Editing a nanobody against a Vulcanisaeta distributa protein

The target was a transketolase C-terminal domain-containing protein from Vulcanisaeta distributa.

Target sequence: MIRKIRDNVDKISRIEVRYAEDDPEAFIASYGCTARSALAAVKMLRRDGYKVGFLRLVTLWPFPENAIKNAMRGANTVIVPEMNAGYMANEFRMLGLNVVPIPKLGGEMPTPEEIYSVARGGVTS

Starting nanobody, numbered sequentially along the chain: QVQLVESGGGLVQPGGSLRLSCAASGITGSIETMGWYRQAPGKQRELVARSTKDQPTNYADSVKGRFTISRDNDKSTVYLQMNSLKPEDTAVYYCNIIAMLGKIYIIIESWGQGTQVTVSS

A model of the two together, with the target as the first chain:
């Protein structure tokens, strides 16, 4: 699928990046209401010695692939908690990243503990 | 409002030259990366040239030696000098900018509208 930049109105994307100064090998990428749980999980992982970065998509569309690549530098693993079947995880896969999805159907948010558990497994494997 | 204004595209014969420019306005932070991408009909958008502060310029292999990117940091403007143009260079050329806002946590990516370059006899 060709990603198109919409005419004139939606050519700007914003991301928030934290915990990236030491070039982590993995990021937890989130958006919307899951971002608070994702940040909490990153803090838990950091406390336990895992070098994991935090990435929040402030703008989902157009997908900010160049900003993401710039922020992730050499990292190749991204953990993607979301409250759907994995829609944003697919966007990261199209960038060629190693995606560890956490899809949550049924209206429940992933908890920080769930994200922590999956992310720890993903970065230690 | 963030705005990228592109100019310099057009129709040119093989072997000819064009100079593209892209001026950024409305960006309140520092511009880290400026560059040009292109998309030919039926193909994926590809990197042409990228200038990142304090790093060597990155060129696509297909344009090395023919295209030169330059930037005017004071005016937030990037240029693409295109020499020895070939029919294969026919595409819509897009300006792309990655900027850090005054806070170190927020990164903006912005695209221009594109300018058509057509190389044909």
């Amino acid at each position: 699928m060709i990603r198109k930049i919409r005419d004139n109105v939606d050519k700007i994307s914003r991301i928030e990046v934290r915990y990236a100064e030491d070039d982590p090998e993995a990021f937890i990428a989130s958006y919307g209401c899951t971002a608070r749980s994702a940040l909490a999980a990153v803090k838990m992982l950091r406390r336990d010695g895992y070098k994991v970065g935090f990435l929040r998509l402030v703008t989902l569309w157009p997908f900010p692939e160049n900003a993401i690549k710039n922020a992730m530098r050499g990292a190749n693993t991204v953990i993607v908690p979301e409250m759907n079947a994995g829609y944003m995880a697919n966007e990261f896969r199209m960038l060629g990243l190693n995606v560890v999805p956490i899809p949550k159907l049924g209206g429940e948010m992933p908890t920080p503990e769930e994200i922590y558990s999956v992310a720890r497994g993903g970065v230690t494997s | 409002q963030v705005q990228l204004v592109e100019s310099g595209g057009g129709l040119v014969q093989p072997g000819g030259s064009l100079r593209l420019s892209c001026a950024a306005s409305g960006i309140t932070g520092s511009i880290e990366t400026m560059g040009w991408y292109r998309q030919a009909p039926g193909k994926q958008r590809e990197l042409v040239a990228r200038s990142t502060k304090d790093q060597p310029t990155n060129y696509a292999d297909s344009v090395k030696g023919r295209f030169t990117i330059s930037r005017d940091n004071d005016k937030s403007t990037v240029y693409l000098q295109m020499n020895s143009l070939k029919p294969e260079d026919t595409a819509v050329y897009y300006c792309n900018i990655i900027a850090m806002l005054g806070k170190i946590y927020i990164i903006i990516e912005s695209w221009g509208q594109g300018t058509q370059v057509t190389v044909s006899s």

Every structure and binding outcome here was computed, not measured.

The first step was p.Glu109Gln, in the binder's CDR3 loop, and next to the starting design the variant was predicted to bind better. Both side chains lay against target Pro64 and hydrogen-bonded to the backbone of target Asn66 and Ala67. Glutamine gave up glutamate's other contacts with Asn66, while binder Asn96 gained a hydrogen bond to that residue. A neutral amide may have suited this polar cluster better. The variant became the parent, the design on which the next edit was made.

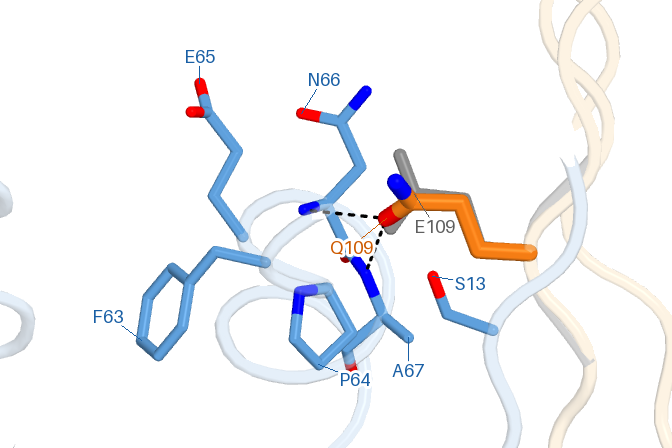
The p.Glu109Gln edit near target Pro64, Asn66 and Ala67, with the old side chain gray, the new one orange and target residues blue. Dashes in these pictures mark polar contacts in a single prediction; a bond that most other predictions lack is treated as absent in the text.

Incorporating p.Ile106Trp was predicted to reduce affinity sharply. In the parent, this CDR3 isoleucine rested on Arg14 and Glu16 of a target strand. With tryptophan, the binder could not be placed reliably, perhaps because the large ring did not fit against those side chains. Ile106 stayed.

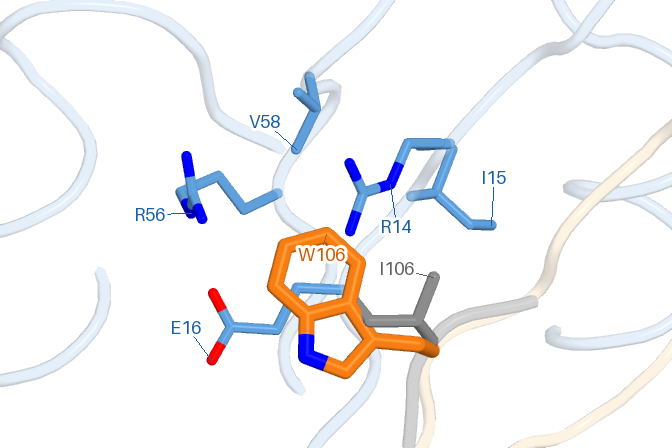
The p.Ile106Trp edit beside target Arg14, Ile15 and Glu16.

Together, p.Ile98Asn and p.Ile107Phe severely compromised predicted affinity. Binder Ile98 had leaned on a target helix at Asn66, Ala67 and Asn70, while binder Ile107 had nestled against target Ile15, Val17 and Ala67. No trustworthy complex emerged, and the pair was dropped. The added polarity, the added bulk or both could have been responsible.

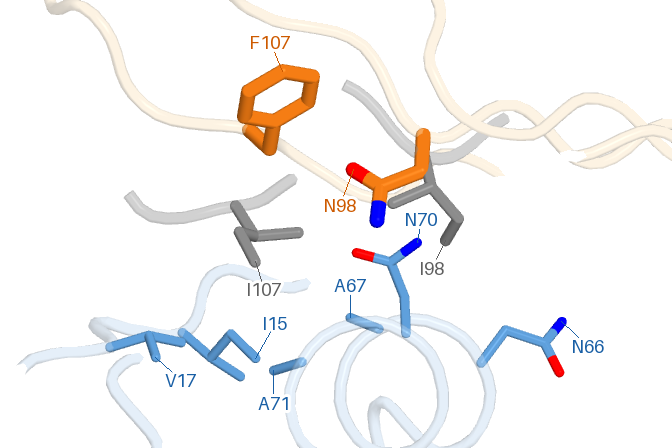
The p.Ile98Asn and p.Ile107Phe edits overlaid on the parent's pose, near target Ile15, Val17, Ala67 and Asn70.

Next to the parent, a variant with p.Ile98Glu and p.Ile104Thr was predicted to bind far worse. Its placement was uncertain, and neither edit was kept. Binder Ile104 had made no consistent target contact, so the likelier cause was the charge introduced where Ile98 had met the helix, although the step did not separate the two.

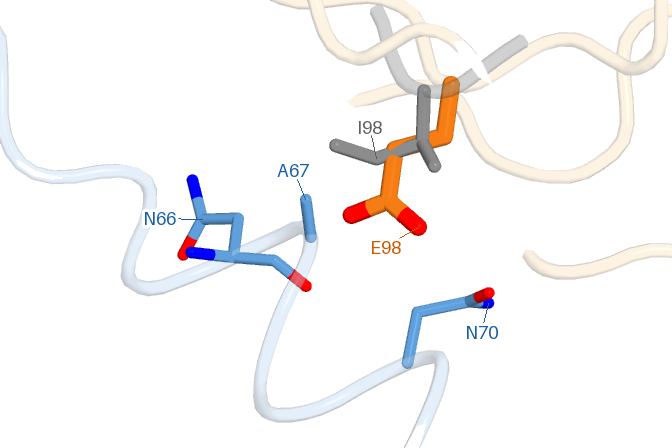
The p.Ile98Glu edit overlaid on the parent's pose, facing target Asn66, Ala67 and Asn70.

Introducing p.Ile98Gly alone greatly reduced computed affinity. Glycine removed the side chain that had covered target Asn66, Ala67 and Asn70, and no convincing binding arrangement remained. Lost packing was a plausible cause, as was a more flexible backbone. The parent was retained.

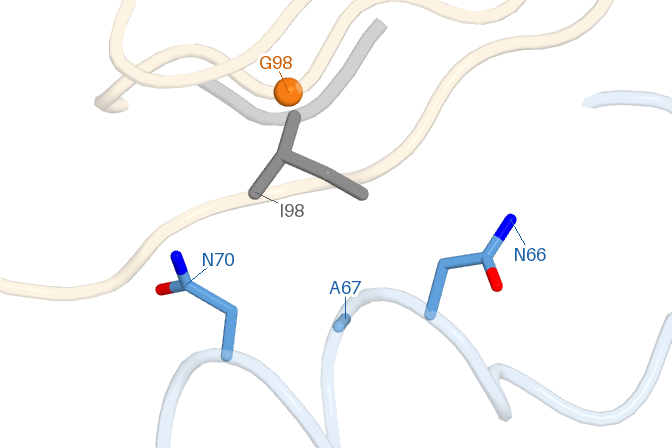
The p.Ile98Gly edit superimposed on the parent's pose, with target Asn66, Ala67 and Asn70.

The p.Ile104Leu edit left predicted affinity about the same. Neither isoleucine nor leucine held a lasting contact with the target from this CDR3 position, so reshaping the side chain apparently mattered little. The edit was not carried forward.

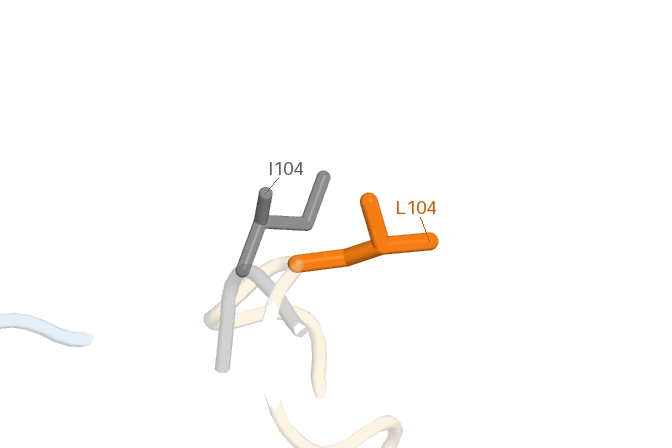
The p.Ile104Leu edit, with no target residue near enough to draw.

Compared with the parent, the variant carrying p.Tyr105Arg and p.Ile108Thr was predicted to bind better. Arginine preserved the main-chain hydrogen bond between binder position 105 and target Val17. Threonine exchanged isoleucine's packing on target Arg14 for a hydrogen bond, a natural pairing of a hydroxyl with arginine. Binder Ile107 also gained contact with target Ala71. Neither edit could be credited alone, and both passed into the new parent.

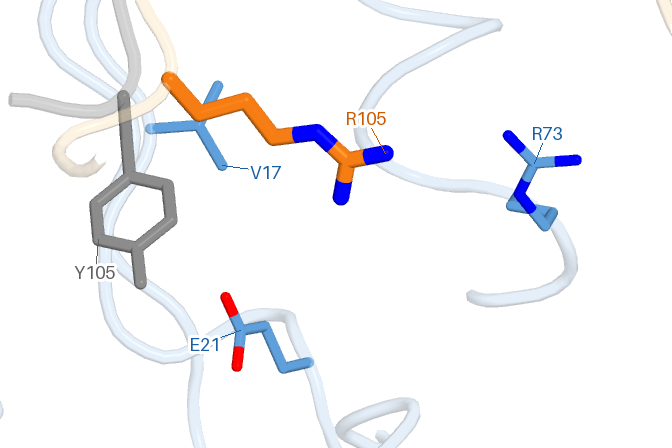
The p.Tyr105Arg edit with target Val17, Glu21 and Arg73.

Incorporating p.Ile98Leu was expected to boost affinity. Leucine lay against the same target residues as isoleucine had, Asn66, Ala67 and Asn70, and binder Gln109 now also pressed against Asn66. Unlike the earlier replacements here, leucine preserved both size and hydrophobicity, and branching farther from the backbone may have improved its fit on the helix. Leu98 joined the parent.

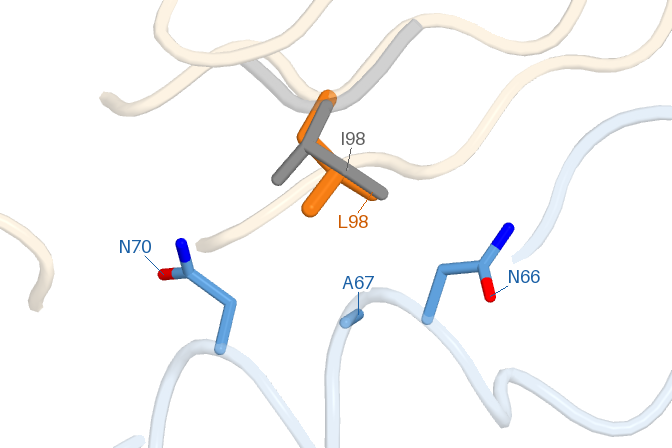
The p.Ile98Leu edit against target Asn66, Ala67 and Asn70.

The combination of p.Ile104Pro and p.Gln109Glu made little difference to modelled affinity. Binder Ile104 had only grazed target Val17, whereas proline settled against target Glu16 and Arg18. Glutamate lost the hydrogen bonds that glutamine by now made to the backbone of target Phe63 and Glu65, but added one to Asn66. A gain at one site may have offset a loss at the other. The parent stayed as it was.

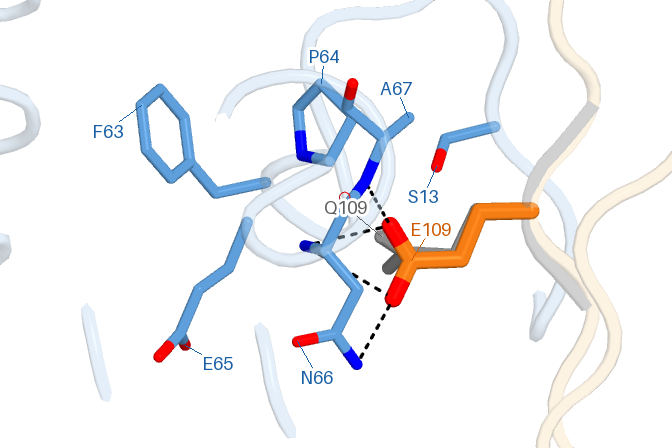
The p.Gln109Glu edit with target Ser13 and the stretch from Phe63 to Ala67.

Next to the parent, the p.Gln109Phe variant was predicted to bind far worse. Glutamine had hydrogen-bonded to the target backbone at Phe63, Glu65, Asn66 and Ala67, where a loop ran into the helix. A phenyl ring cannot make such bonds, which may explain why the binder found no dependable position. The edit was discarded.

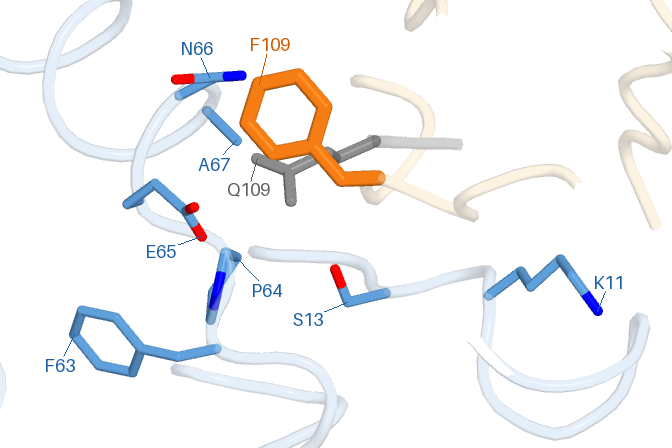
The p.Gln109Phe edit overlaid on the parent's pose, near target Phe63 through Ala67.

Introducing p.Gln109Arg cut predicted affinity steeply. The modelled complex was too uncertain to show new contacts. Arginine is polar, but it is longer than glutamine and its side chain cannot accept hydrogen bonds, probably a poor match for the backbone NH groups at the start of a helix. Gln109 remained.

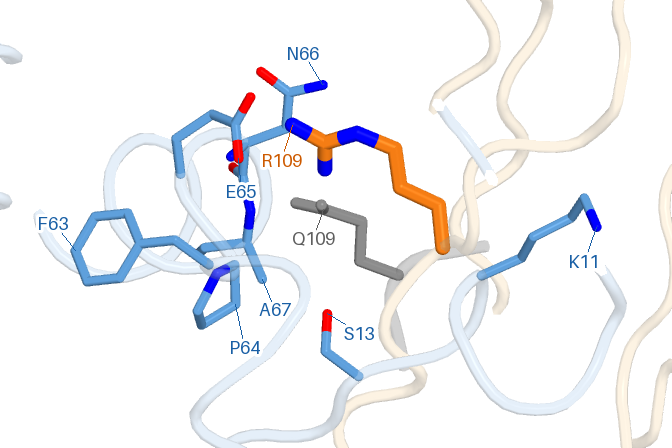
The p.Gln109Arg edit superimposed on the parent's pose, near target Lys11, Ser13 and Phe63 through Ala67.

The pair p.Asn96Asp and p.Ile106Met heavily compromised computed affinity. Binder Asn96 had hydrogen-bonded to target Asn66, and binder Ile106 had lain across target Arg14 and Glu16. Aspartate lacks asparagine's hydrogen-bond donor, and methionine is more flexible than isoleucine, so either might have unsettled the interface. The variant had no reliable placement and was set aside.

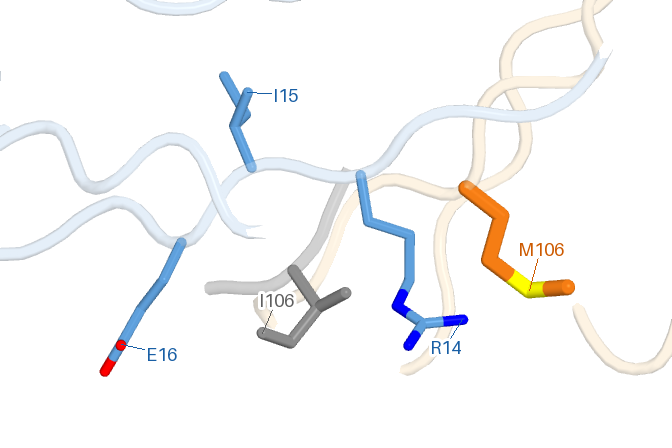
The p.Ile106Met edit overlaid on the parent's pose, beside target Arg14, Ile15 and Glu16.

Relative to the parent, the p.Ile107Val variant was expected to bind far worse. Isoleucine had bridged the target's strand and helix, touching Ile15, Val17, Ala67 and Ala71 while its backbone bonded to that of Ile15. Valine is only one carbon smaller, yet it gave no credible complex, suggesting that this hydrophobic patch needed to be filled closely. Ile107 was kept.

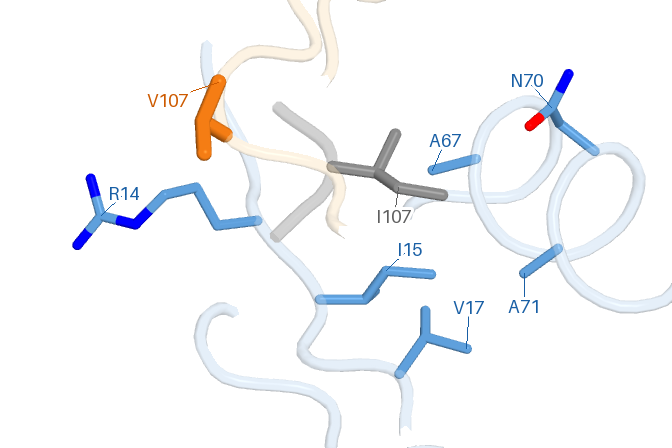
The p.Ile107Val edit placed on the parent's pose, among target Ile15, Val17, Ala67 and Ala71.

Incorporating p.Thr108Gly was predicted to reduce affinity greatly. In the parent's model, threonine only brushed target Ile12, Ser13 and Arg14, so lost contacts did not explain why the binder's position became uncertain. Its neighbours on both sides made backbone bonds to the target strand, and glycine may have loosened that pairing. The parent was unchanged.

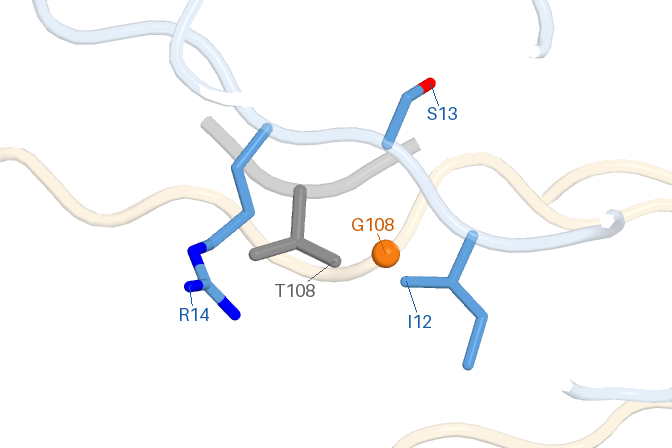
The p.Thr108Gly edit overlaid on the parent's pose, alongside target Ile12, Ser13 and Arg14.

The p.Thr108Ile edit, a return to the starting residue, spared predicted affinity. Isoleucine again rested on target Arg14, while binder Gln109 lost its packing against target Asn66. Threonine and isoleucine are both beta-branched and favor strands, which may have mattered more than polarity. The result also hinted that Arg105 had contributed to the earlier paired gain. Thr108 stayed.

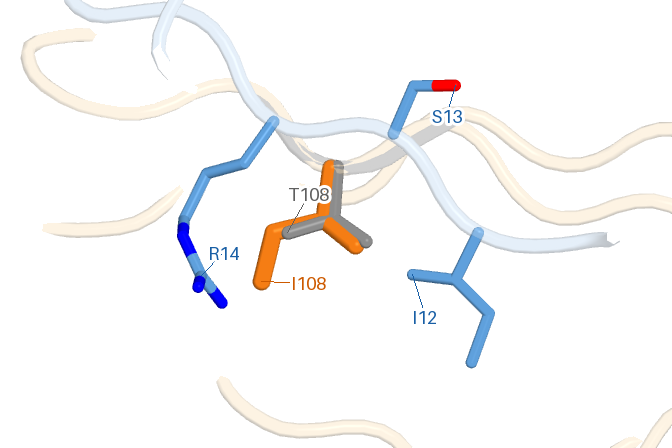
The p.Thr108Ile edit alongside target Ile12, Ser13 and Arg14.

Next to the parent, the variant with p.Ala99Asp and p.Leu101Asp was predicted to bind better. Neither CDR3 position touched the target consistently before or after, so the contacts offered no explanation. The aspartates might have altered the loop's shape or charge balance, but their separate effects were unknown. Both were carried forward.

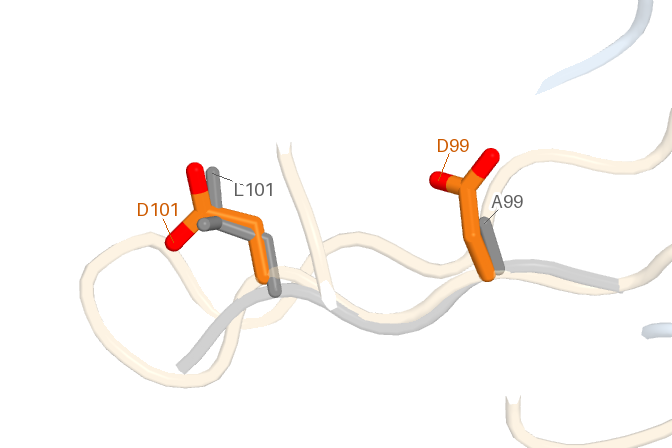
The p.Ala99Asp and p.Leu101Asp edits, with no target residue near enough to draw.

Introducing p.Ile106Leu with p.Ile107Phe reduced modelled affinity. Leucine still met target Arg14 and Glu16. Phenylalanine held the backbone bond to target Ile15 and the contact with Val17, but no longer packed against Ile15, Ala67 or Ala71. Binder Leu98 also lost contact with target Asn66, as did binder Arg105 with target Arg18. The pattern suggested an ill-fitting ring, though leucine could have contributed. Neither edit was kept.

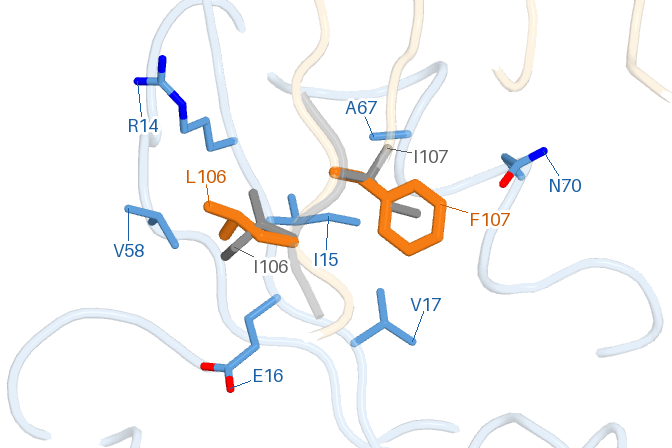
The p.Ile106Leu and p.Ile107Phe edits near target Arg14 through Val17 and Ala67.

Together, p.Arg105Tyr and p.Ile107Gln severely compromised predicted affinity. Binder Arg105 had lain against target Arg18 despite their like charges, and binder Ile107 had occupied the hydrophobic patch. The variant could not be positioned with confidence. Tyrosine had been tolerated in earlier parents, so a polar glutamine on that patch was the likelier cause. The pair was dropped.

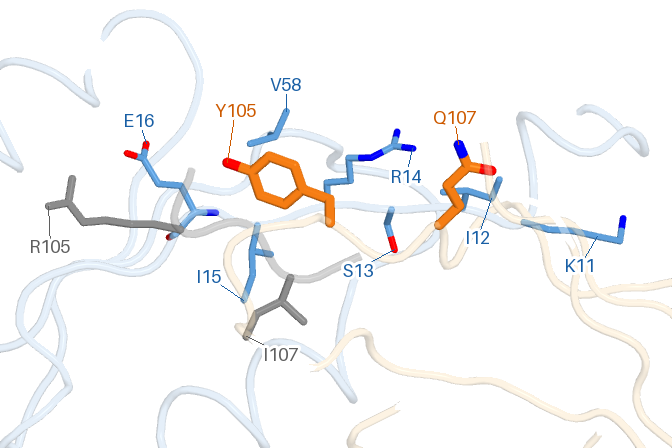
The p.Arg105Tyr and p.Ile107Gln edits overlaid on the parent's pose, with target Lys11 through Glu16 and Val58.

The best design overall carried p.Ile98Leu, p.Ala99Asp, p.Leu101Asp, p.Tyr105Arg, p.Ile108Thr and p.Glu109Gln. It was predicted to bind far better than the starting nanobody, with a confidently modelled interface.

Final sequence: QVQLVESGGGLVQPGGSLRLSCAASGITGSIETMGWYRQAPGKQRELVARSTKDQPTNYADSVKGRFTISRDNDKSTVYLQMNSLKPEDTAVYYCNILDMDGKIRIITQSWGQGTQVTVSS

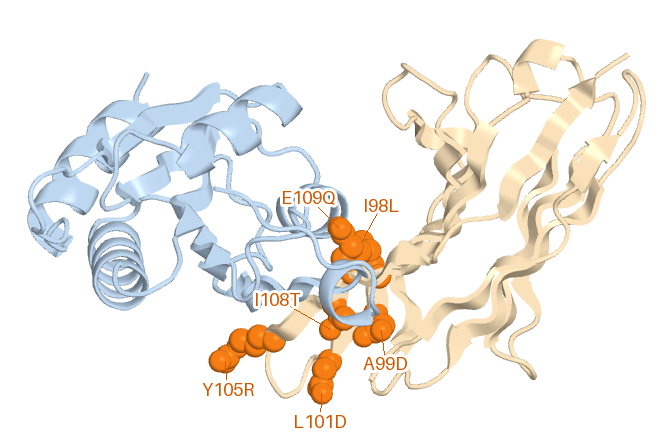
The whole final complex, with the target pale blue, the binder pale orange and side chains that differ from the start as orange spheres.

The predictions favored a binder that ran alongside the target's strand, with backbone hydrogen bonds from binder Arg105, Ile107, Gln109 and Trp111 to target Val17, Ile15, Ser13 and Lys11, respectively. Among binder side chains, they favored isoleucine at 107 for the hydrophobic patch, leucine at 98 against the helix, and glutamine at 109 for the backbone where that helix began, with glutamate tolerated. Isoleucine at 106 and a beta-branched residue at 108 suited the surface around target Arg14, while binder Tyr37 and Asn96 supplied hydrogen bonds to target Asn66. Position 104 was more forgiving, and aspartates at 99 and 101 were favored as a pair.

The predictions argued against glycine at binder positions 98 and 108, tryptophan at 106, the smaller valine at 107, and phenylalanine or arginine at 109. Polar residues at 98 or 107 and phenylalanine at 107 also looked unfavorable, although that evidence came only from paired edits.